The target was a Peptidase M41 domain-containing protein from unclassified Frankia.

Target sequence: MSIRRLLTSRGPSLERQQTIAIHEAGHAVAARMLGATDIAVNVGRRAGGFSFTFDGSAYDEAVILLAGHEAEVALTGADSGGASYDLKQARKVLRYQLVPLASAGTTAAELVRGARLDIEAEAARLLDGALIGRRAA

Starting minibinder sequence: LLEAFQRAFEAFEEVVESAPPGTDPEVFVDAADEIIAEVREEDGLPPTENINLFFIPPDEDDEEEQ

Computed backbone of the complex, before any changes:
């Protein structure tokens, strides 16, 4: 029996799905707080997804996009490195707004801190849905 | 939007699950862009409707064999 395989198999797989759920919960809670609609989330084995309808400001849209990463950092204490697409899209949304990405990131972090309990509850619900095959509406 | 999102997520999940270990994360970012652009065109999604995709990059430990 390979000790290396046992240690590797047990840790990353469980942590991975939990991280995905936390990331998507950050998005969903932030989106609701900022007035987005049609919010849907998927939690898979190595991928997550988030969809929403939003006609508010570009700044608030960037905050929604950054909230997943900020929830990971705040709740898990680690950066998975998977928020690269979110960061790319947030930069794109802010391109013509003359606003630093870091400013939207700070706002997202503050929002996540204030909504921590809601995000934790949402993440738990998303994990249950993924295990049962249910989806958030 | 929901149907487009589900199609996009399923396509993206296939890309992430089939990628070899050590695949550059930019490959997944580019794949997400391409997939989302395709479903936006197919379903005629207005600019207010957004799809976003997240991944955890595979590494050698995640691709364990029997």
């Amino acid at each position: 029996m390979s000790i290396r395989r046992l240690l590797t198999s047990r840790g990353p797989s469980l942590e991975r799905q939990q991280t995905i759920a936390i990331h998507e919960a950050g998005h969903a809670v932030a989106a609701r707080m900022l007035g987005a609609t049609d919010i849907a989330v998927n939690v898979g084995r190595r991928a997550g997804g988030f969809s929403f309808t939003f006609d508010g400001s570009a700044y608030d849209e960037a905050v929604i996009l950054l909230a997943g990463h900020e929830a990971e950092v705040a709740l898990t204490g680690a950066d998975s490195g998977g928020a690269s697409y979110d960061l790319k899209q947030a930069r794109k949304v802010l391109r013509y707004q003359l606003v630093p990405l870091a400013s939207a990131g700070t706002t997202a972090a503050e929002l996540v801190r204030g909504a921590r309990l809601d995000i934790e509850a949402e993440a738990a619900r998303l994990l249950d849905g993924a295990l049962i095959g249910r989806r958030a509406a | 939007l929901l149907e487009a999102f589900q199609r996009a997520f399923e396509a993206f999940e296939e890309v992430v699950e089939s990628a070899p270990p050590g695949t550059d994360p930019e490959v997944f970012v580019d794949a997400a862009d391409e997939i989302i652009a395709e479903v936006r065109e197919e379903d005629g999604l207005p600019p207010t409707e957004n799809i976003n995709l997240f991944f955890i990059p595979p590494d050698e430990d995640d691709e364990e064999e029997q």

All structures and binding effects described here are predictions, not measurements, and may be mistaken.

## Trial 1

The binder mutations Phe5→His, Pro25→Lys and Asp33→Glu were together predicted to enhance affinity for the target. His5 kept most of the phenylalanine's packing and added hydrogen bonds to target Asn42, Ser51 and the Phe50 backbone, suggesting that a polar ring suited this partly polar surface. Lys25 only grazed the target, and Glu33 preserved a salt bridge to target Lys88. No mutation could be credited alone, and all three entered the running best.

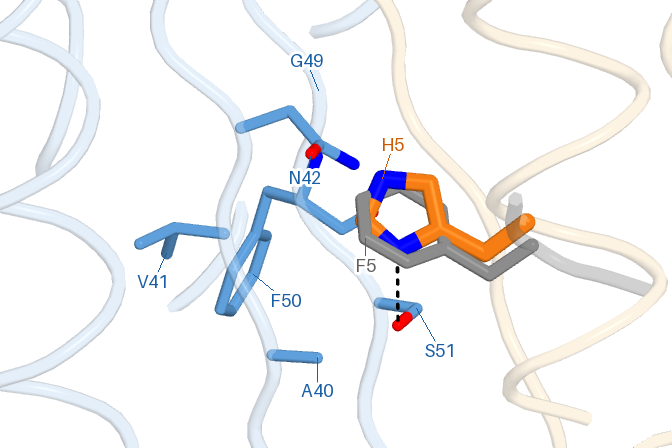
Phe5→His near target Asn42, Phe50 and Ser51, with the old side chain gray, the new one orange and target residues blue. The close-ups each come from a single predicted structure, whose polar contacts are dashed; the text counts only contacts that most of the models share.

## Trial 2

The predicted outcome of Phe9→Gly, Asn52→Tyr and Asp62→Glu for engagement of the target was essentially no change. Tyr52 traded a hydrogen bond to target Asp86 for packing against target Phe52, Leu65 and Gln89. That gain may have offset the loss of Phe9's packing and of Asp62's salt bridges to target Arg16 and Arg46. The running best was retained.

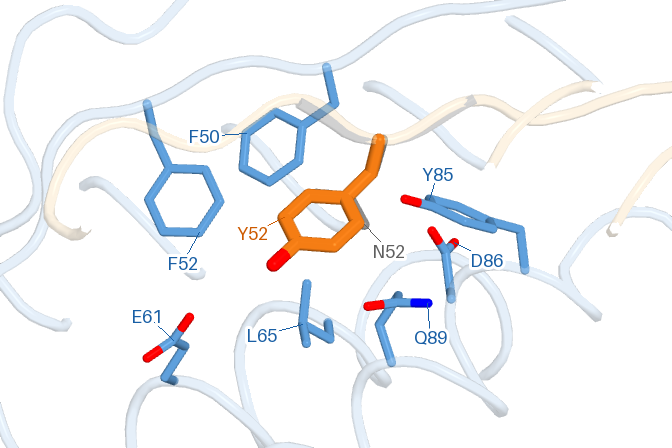
Asn52→Tyr with target Phe52, Leu65, Tyr85, Asp86 and Gln89.

## Trial 3

The variant with Phe9→Tyr and Ile56→Glu had lower predicted affinity than the running best and was dropped. Tyr9 added hydrogen bonds to the target backbone at Gly44 and Ala47. Glu56, however, lost the isoleucine's contact with target Thr19 and brought a negative charge near target Glu72, so repulsion plausibly outweighed the new bonds.

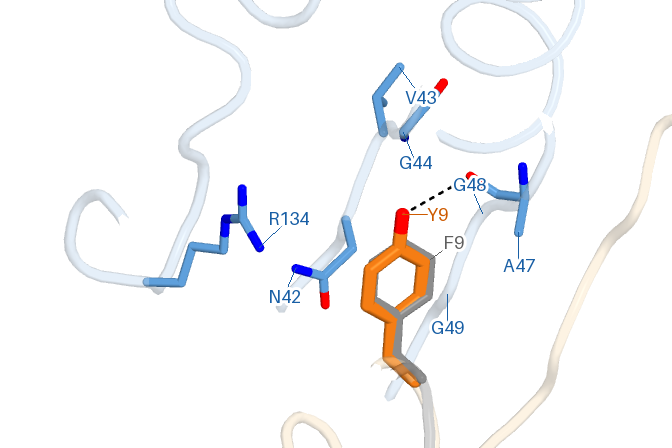
Phe9→Tyr with target Asn42, Gly44 and Ala47.

## Trial 4

The Gln6→Arg and Phe54→Tyr mutations were predicted to be roughly neutral for affinity and were not kept. Arg6 made no lasting contact. Tyr54 held the phenylalanine's place among target Ile20, His23, Gly48, Glu72, Gly82 and Ala83, adding hydrogen bonds to Glu72 and Ser80. This pocket apparently accepted a hydroxyl, whose bonds may only have repaid the cost of shedding water.

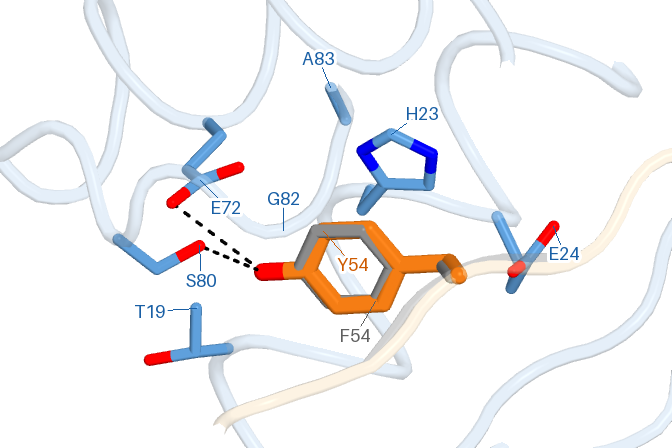
Phe54→Tyr with target His23, Glu72 and Ser80.

## Trial 5

For Phe54→Leu and Glu65→Ser, the computed outcome was a loss of target engagement. The smaller Leu54 no longer reached target Glu72 or Ala83, and Ser65 gave up salt bridges to target Arg16 and Arg45. Either an underfilled pocket or weaker charge attraction could explain the result, and neither mutation was kept.

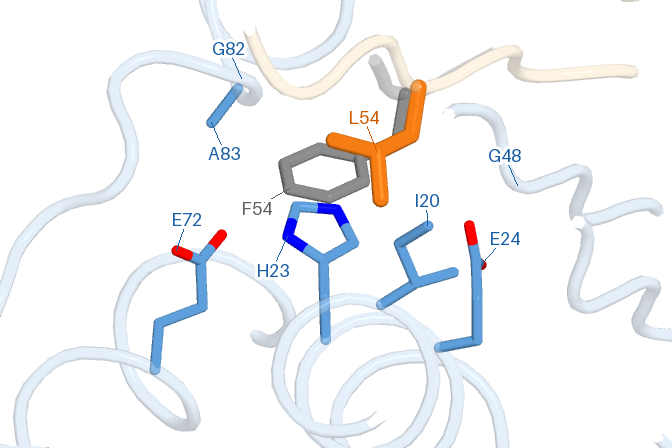
Phe54→Leu with target Ile20, His23, Glu72 and Ala83.

## Trial 6

The variant carrying Phe9→Asp, Asn52→Phe and Asp62→Glu was similar in predicted affinity to the running best, which stayed in place. The binder's new Phe52 lost the bond to target Asp86 but reached target Phe52, Leu65 and Gln89. Asp9 touched only target Asn42, and position 62 lost its salt bridges. As in trial 2, aromatic packing may have balanced losses elsewhere.

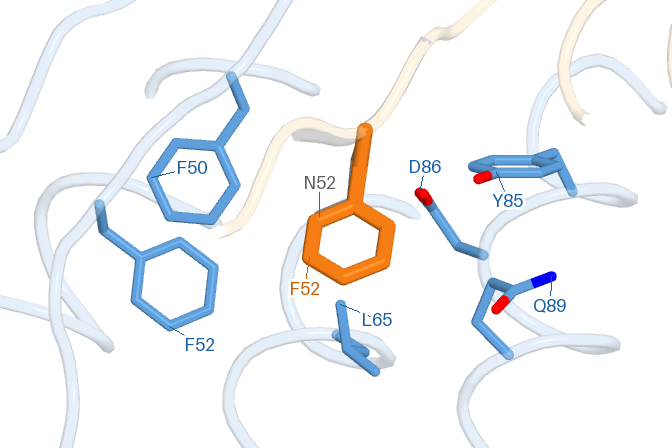
Asn52→Phe with target Phe52, Leu65, Tyr85 and Gln89.

## Trial 7

The Glu49→Pro, Asn50→Asp and Phe54→Trp mutations were predicted to reduce affinity greatly and were discarded. Trp54 reached target Thr19 but lost packing with Gly48, Glu72 and Ala83, suggesting that its larger ring fitted poorly. Asp50 stopped packing against target Phe52. Pro49 touched target Val93, but proline lacks a backbone NH and may have strained the binder's strand.

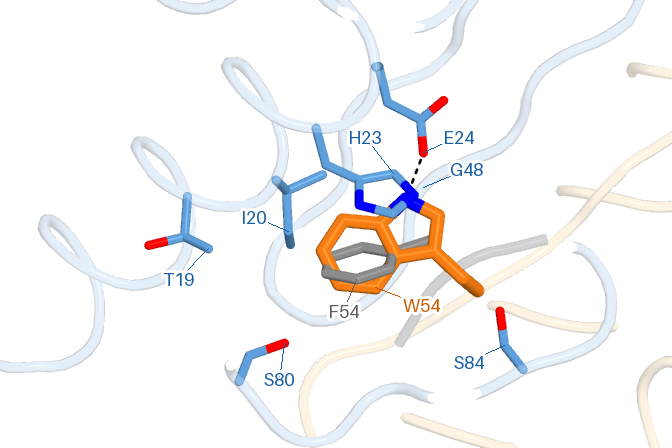
Phe54→Trp with target Thr19, Ile20, His23 and Gly48.

## Trial 8

The predicted outcome of Glu13→Ser, Glu49→Tyr and Asn50→His for target engagement was an improvement. Where Glu49 had only brushed the surface, Tyr49 lay against target Ser51, Phe52 and Thr53. His50 kept its backbone pairing with target Phe52 and added hydrogen bonds to target Glu61 and the backbone of target Phe54. Ser13 largely withdrew from target Ala47, so the two rings, which reinforced the strand pairing, were the likelier contributors. All three mutations joined the running best.

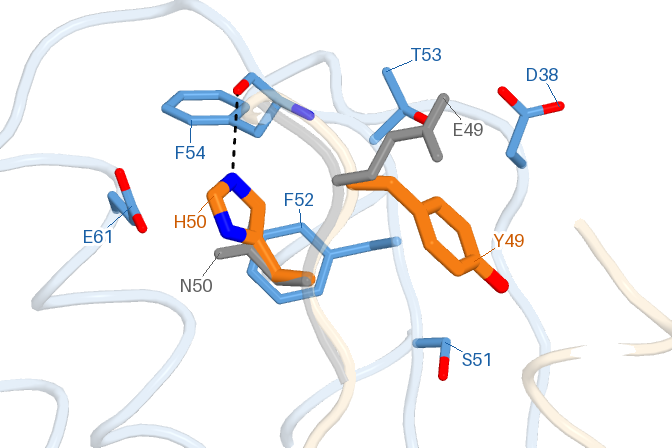
Asn50→His and Glu49→Tyr with target Ser51, Phe52, Thr53, Phe54 and Glu61.

## Trial 9

With Leu2→Met, Phe9→His and Asn52→Gln, predicted affinity was similar to that of the running best. Met2 settled against target Ala40, and His9 preserved the phenylalanine's contacts. The longer Gln52 reached target Leu65 and Gln89 and hydrogen-bonded to Asp86. The contacts did not explain why these additions brought no benefit, and the variant was set aside.

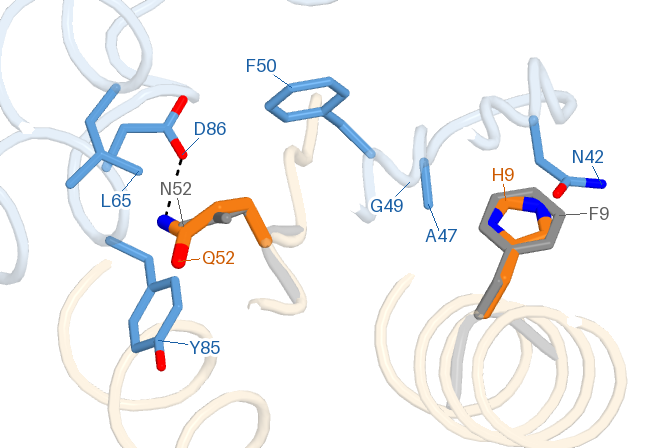
Asn52→Gln and Phe9→His with target Asn42, Ala47, Leu65 and Asp86.

## Trial 10

The Tyr49→Leu, Leu53→Lys and Gln66→Pro mutations sharply reduced modelled affinity and were not kept. Leu49 lost the tyrosine's packing against target Ser51 and Phe52. Unlike the lightly engaged Leu53, Lys53 sat against target Phe50, Phe52, Leu65 and Tyr85, a largely hydrophobic patch where a charge was probably costly. Position 66 had no stable contact before or after.

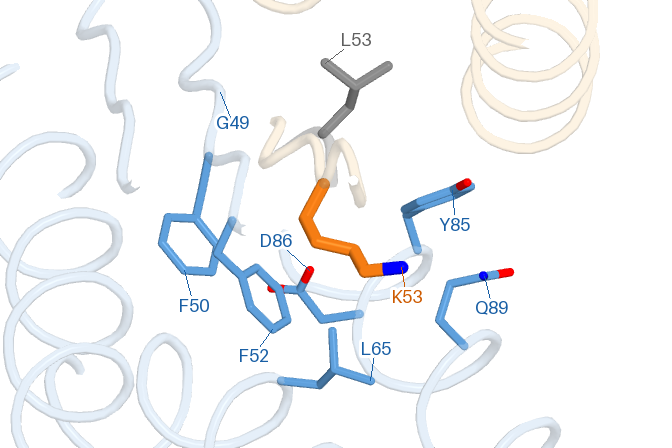
Leu53→Lys with target Phe50, Phe52, Leu65 and Tyr85.

## Trial 11

The computed outcome of Glu17→Gln, Glu33→Ala and Phe54→Asp was a large loss of engagement. Asp54 hydrogen-bonded to target His23 but gave up most of the pocket packing and lay near target Glu24 and Asp86, which probably repelled it. Ala33 lost the salt bridge to target Lys88, and Gln17 let go of target Arg46. The running best stood.

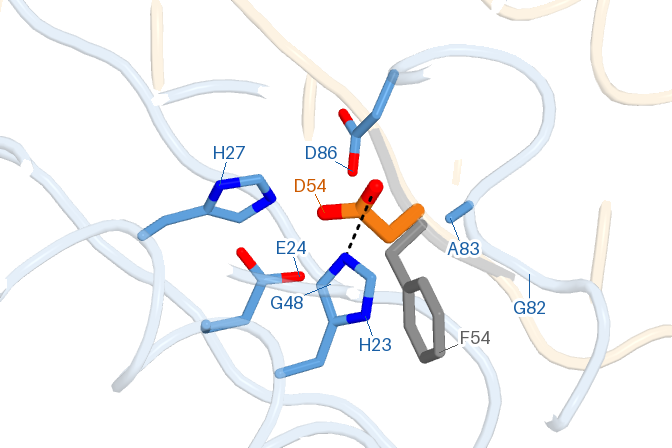
Phe54→Asp with target His23, Glu24 and Asp86.

## Trial 12

The variant with His5→Trp, Leu53→Glu and Ile56→Phe had far lower predicted affinity than the running best and was dropped. It could not be placed reliably on the target, so its contacts were unknown. His5 and Ile56 had both been closely packed, and bulkier replacements may not have fitted, although Glu53 could also have been responsible.

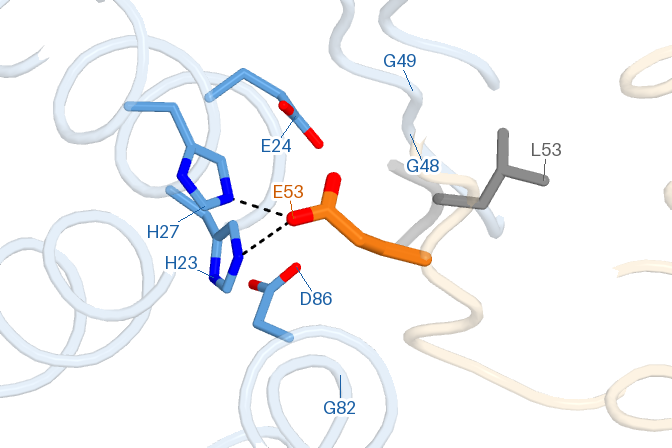
Leu53→Glu with target Gly48, Gly49, Gly82 and Asp86.

## Trial 13

The Phe9→His, Lys25→Gly and Phe55→Leu mutations were predicted to weaken binding greatly and were discarded. Leu55 lost the phenylalanine's packing and backbone hydrogen bond with target Gly82. Gly25 lost contact with target Gly81, as did His9 with target Ala47. Because His9 had been tolerated in trial 9, release of the target's Gly81–Gly82 loop was the likelier cause.

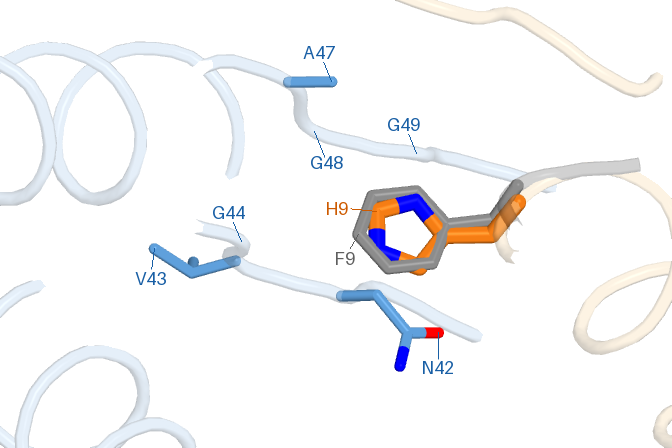
Phe9→His with target Asn42, Ala47 and Gly48.

## Trial 14

For Phe9→Tyr, Phe54→Trp and Pro58→Thr, the predicted outcome was a large loss of engagement. Tyr9 hydrogen-bonded to the backbone of target Gly44, and Thr58 to target Arg46. Trp54 bonded to target His23 and Glu24 but again lost Glu72 and Ala83, while binder Lys25 and Val29 left target Gly81 and Ser84. New hydrogen bonds apparently could not compensate for disturbed packing, and the running best remained.

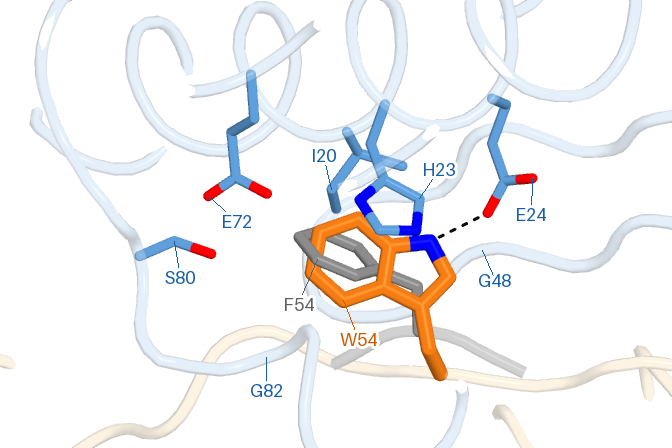
Phe54→Trp with target His23, Glu24 and Glu72.

## Trial 15

The variant with Leu53→Met and Pro58→Lys had higher predicted affinity than the running best and replaced it. Met53, like leucine, only skimmed the target, though it now also approached target Asp86. Lys58 rested against target Arg46 as proline had, and binder Phe9 regained contact with target Gly49. These small differences did not clearly explain the gain.

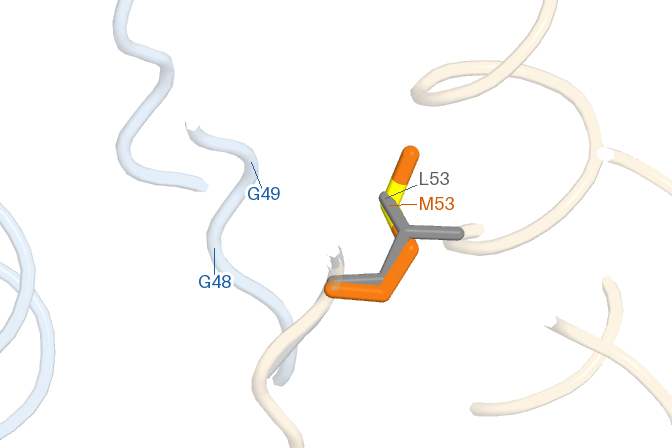
Leu53→Met with target Gly48 and Gly49.

## Trial 16

The Glu17→Asn, Asn52→Ala and Phe54→Met mutations greatly reduced predicted affinity and were rejected. No dependable binding arrangement emerged, so the cause was uncertain. The variant lacked both the pocket-filling ring of Phe54 and the charge with which Glu17 had paired with target Arg45, and either may have mattered.

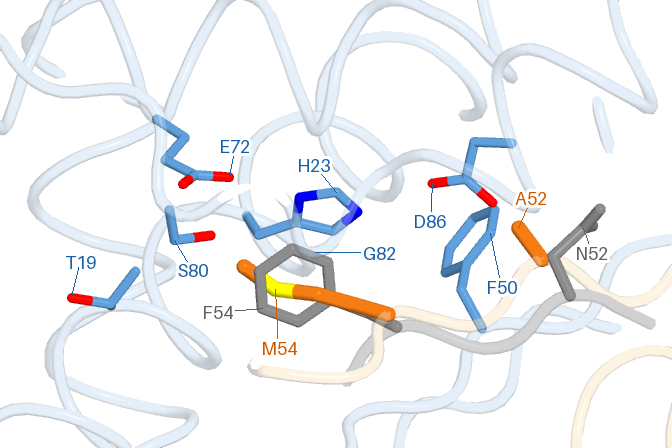
Phe54→Met and Asn52→Ala with target His23, Phe50, Glu72 and Asp86.

## Trial 17

The modelled outcome of His5→Gln, Glu17→Gly and Phe55→Tyr for engagement was a severe loss, and none was kept. The binder's position was too uncertain to assign new contacts. The replaced residues had held target Asn42 and Ser51, Arg45, and Gly82, respectively, so several attachments may have weakened at once. Glycine could also have destabilized the binder's first helix.

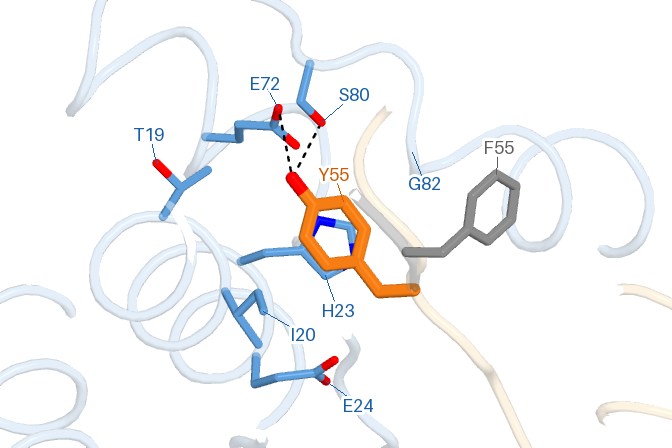
Phe55→Tyr with target His23, Ser80 and Gly82.

## Trial 18

With Ile36→Val, Phe54→Ile and Phe55→Leu, predicted affinity was far lower than that of the running best, which was retained. Ile54 lost target Ile20, Glu72 and Ala83, Leu55 again lost the backbone bond to target Gly82, and Val36 scarcely reached target Tyr85. All three remained hydrophobic, suggesting that size and shape mattered as well as hydrophobicity.

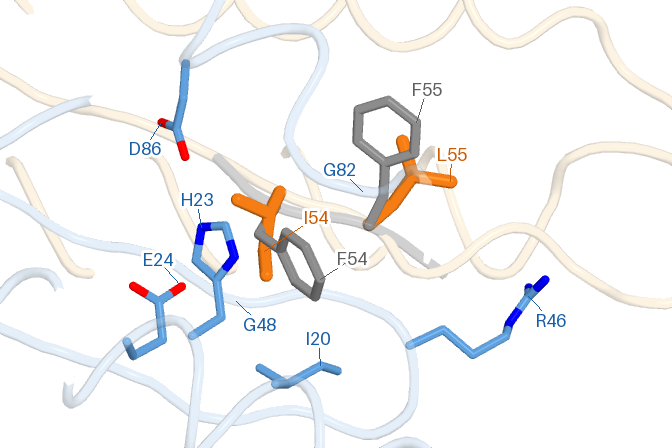
Phe54→Ile and Phe55→Leu with target Ile20, His23, Arg46 and Gly82.

## The final design

The overall best came from trial 15 and combined the mutations of trials 1, 8 and 15. It was predicted to bind far better than the starting design, with a confidently modelled interface.

Final sequence: LLEAHQRAFEAFSEVVESAPPGTDKEVFVDAAEEIIAEVREEDGLPPTYHINMFFIPKDEDDEEEQ

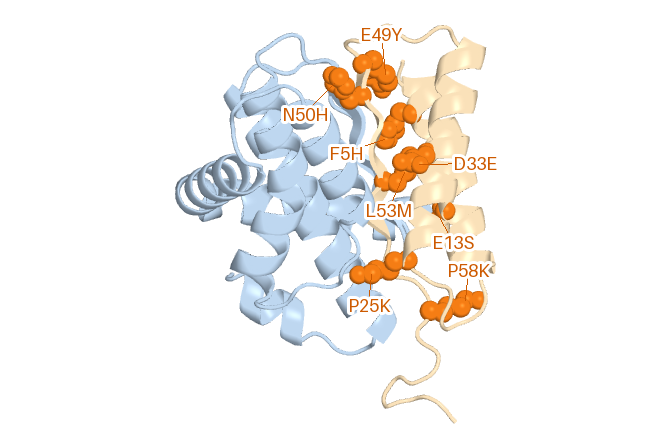
The final complex, with the target pale blue, the binder pale orange and side chains that differ from the start as orange spheres.

The predictions favored a binder strand paired through its backbone with target Gly48, Phe50 and Phe52. Since mutations always came in groups, the preferences at individual positions were inferences. The clearest was for phenylalanine or tyrosine at binder position 54, in the pocket by target Ile20 and His23. Around it, the favored binder had rings at Tyr49 and His50, an uncharged Met53, Phe55 against target Gly82 and a hydrophobic Ile56. Position 52 accepted amide or aromatic side chains.

On the binder's helices, the predictions favored a compact, hydrogen-bonding His5, glutamates at 17 and 33 facing target Arg45 and Lys88, and nonpolar residues at 29, 32 and 36 against target Tyr85, while position 9 was more permissive. They disfavored variants with aliphatic, acidic or oversized residues at 54, a charge at 53, an acid at 56, proline or leucine at 49, or leucine or tyrosine at 55.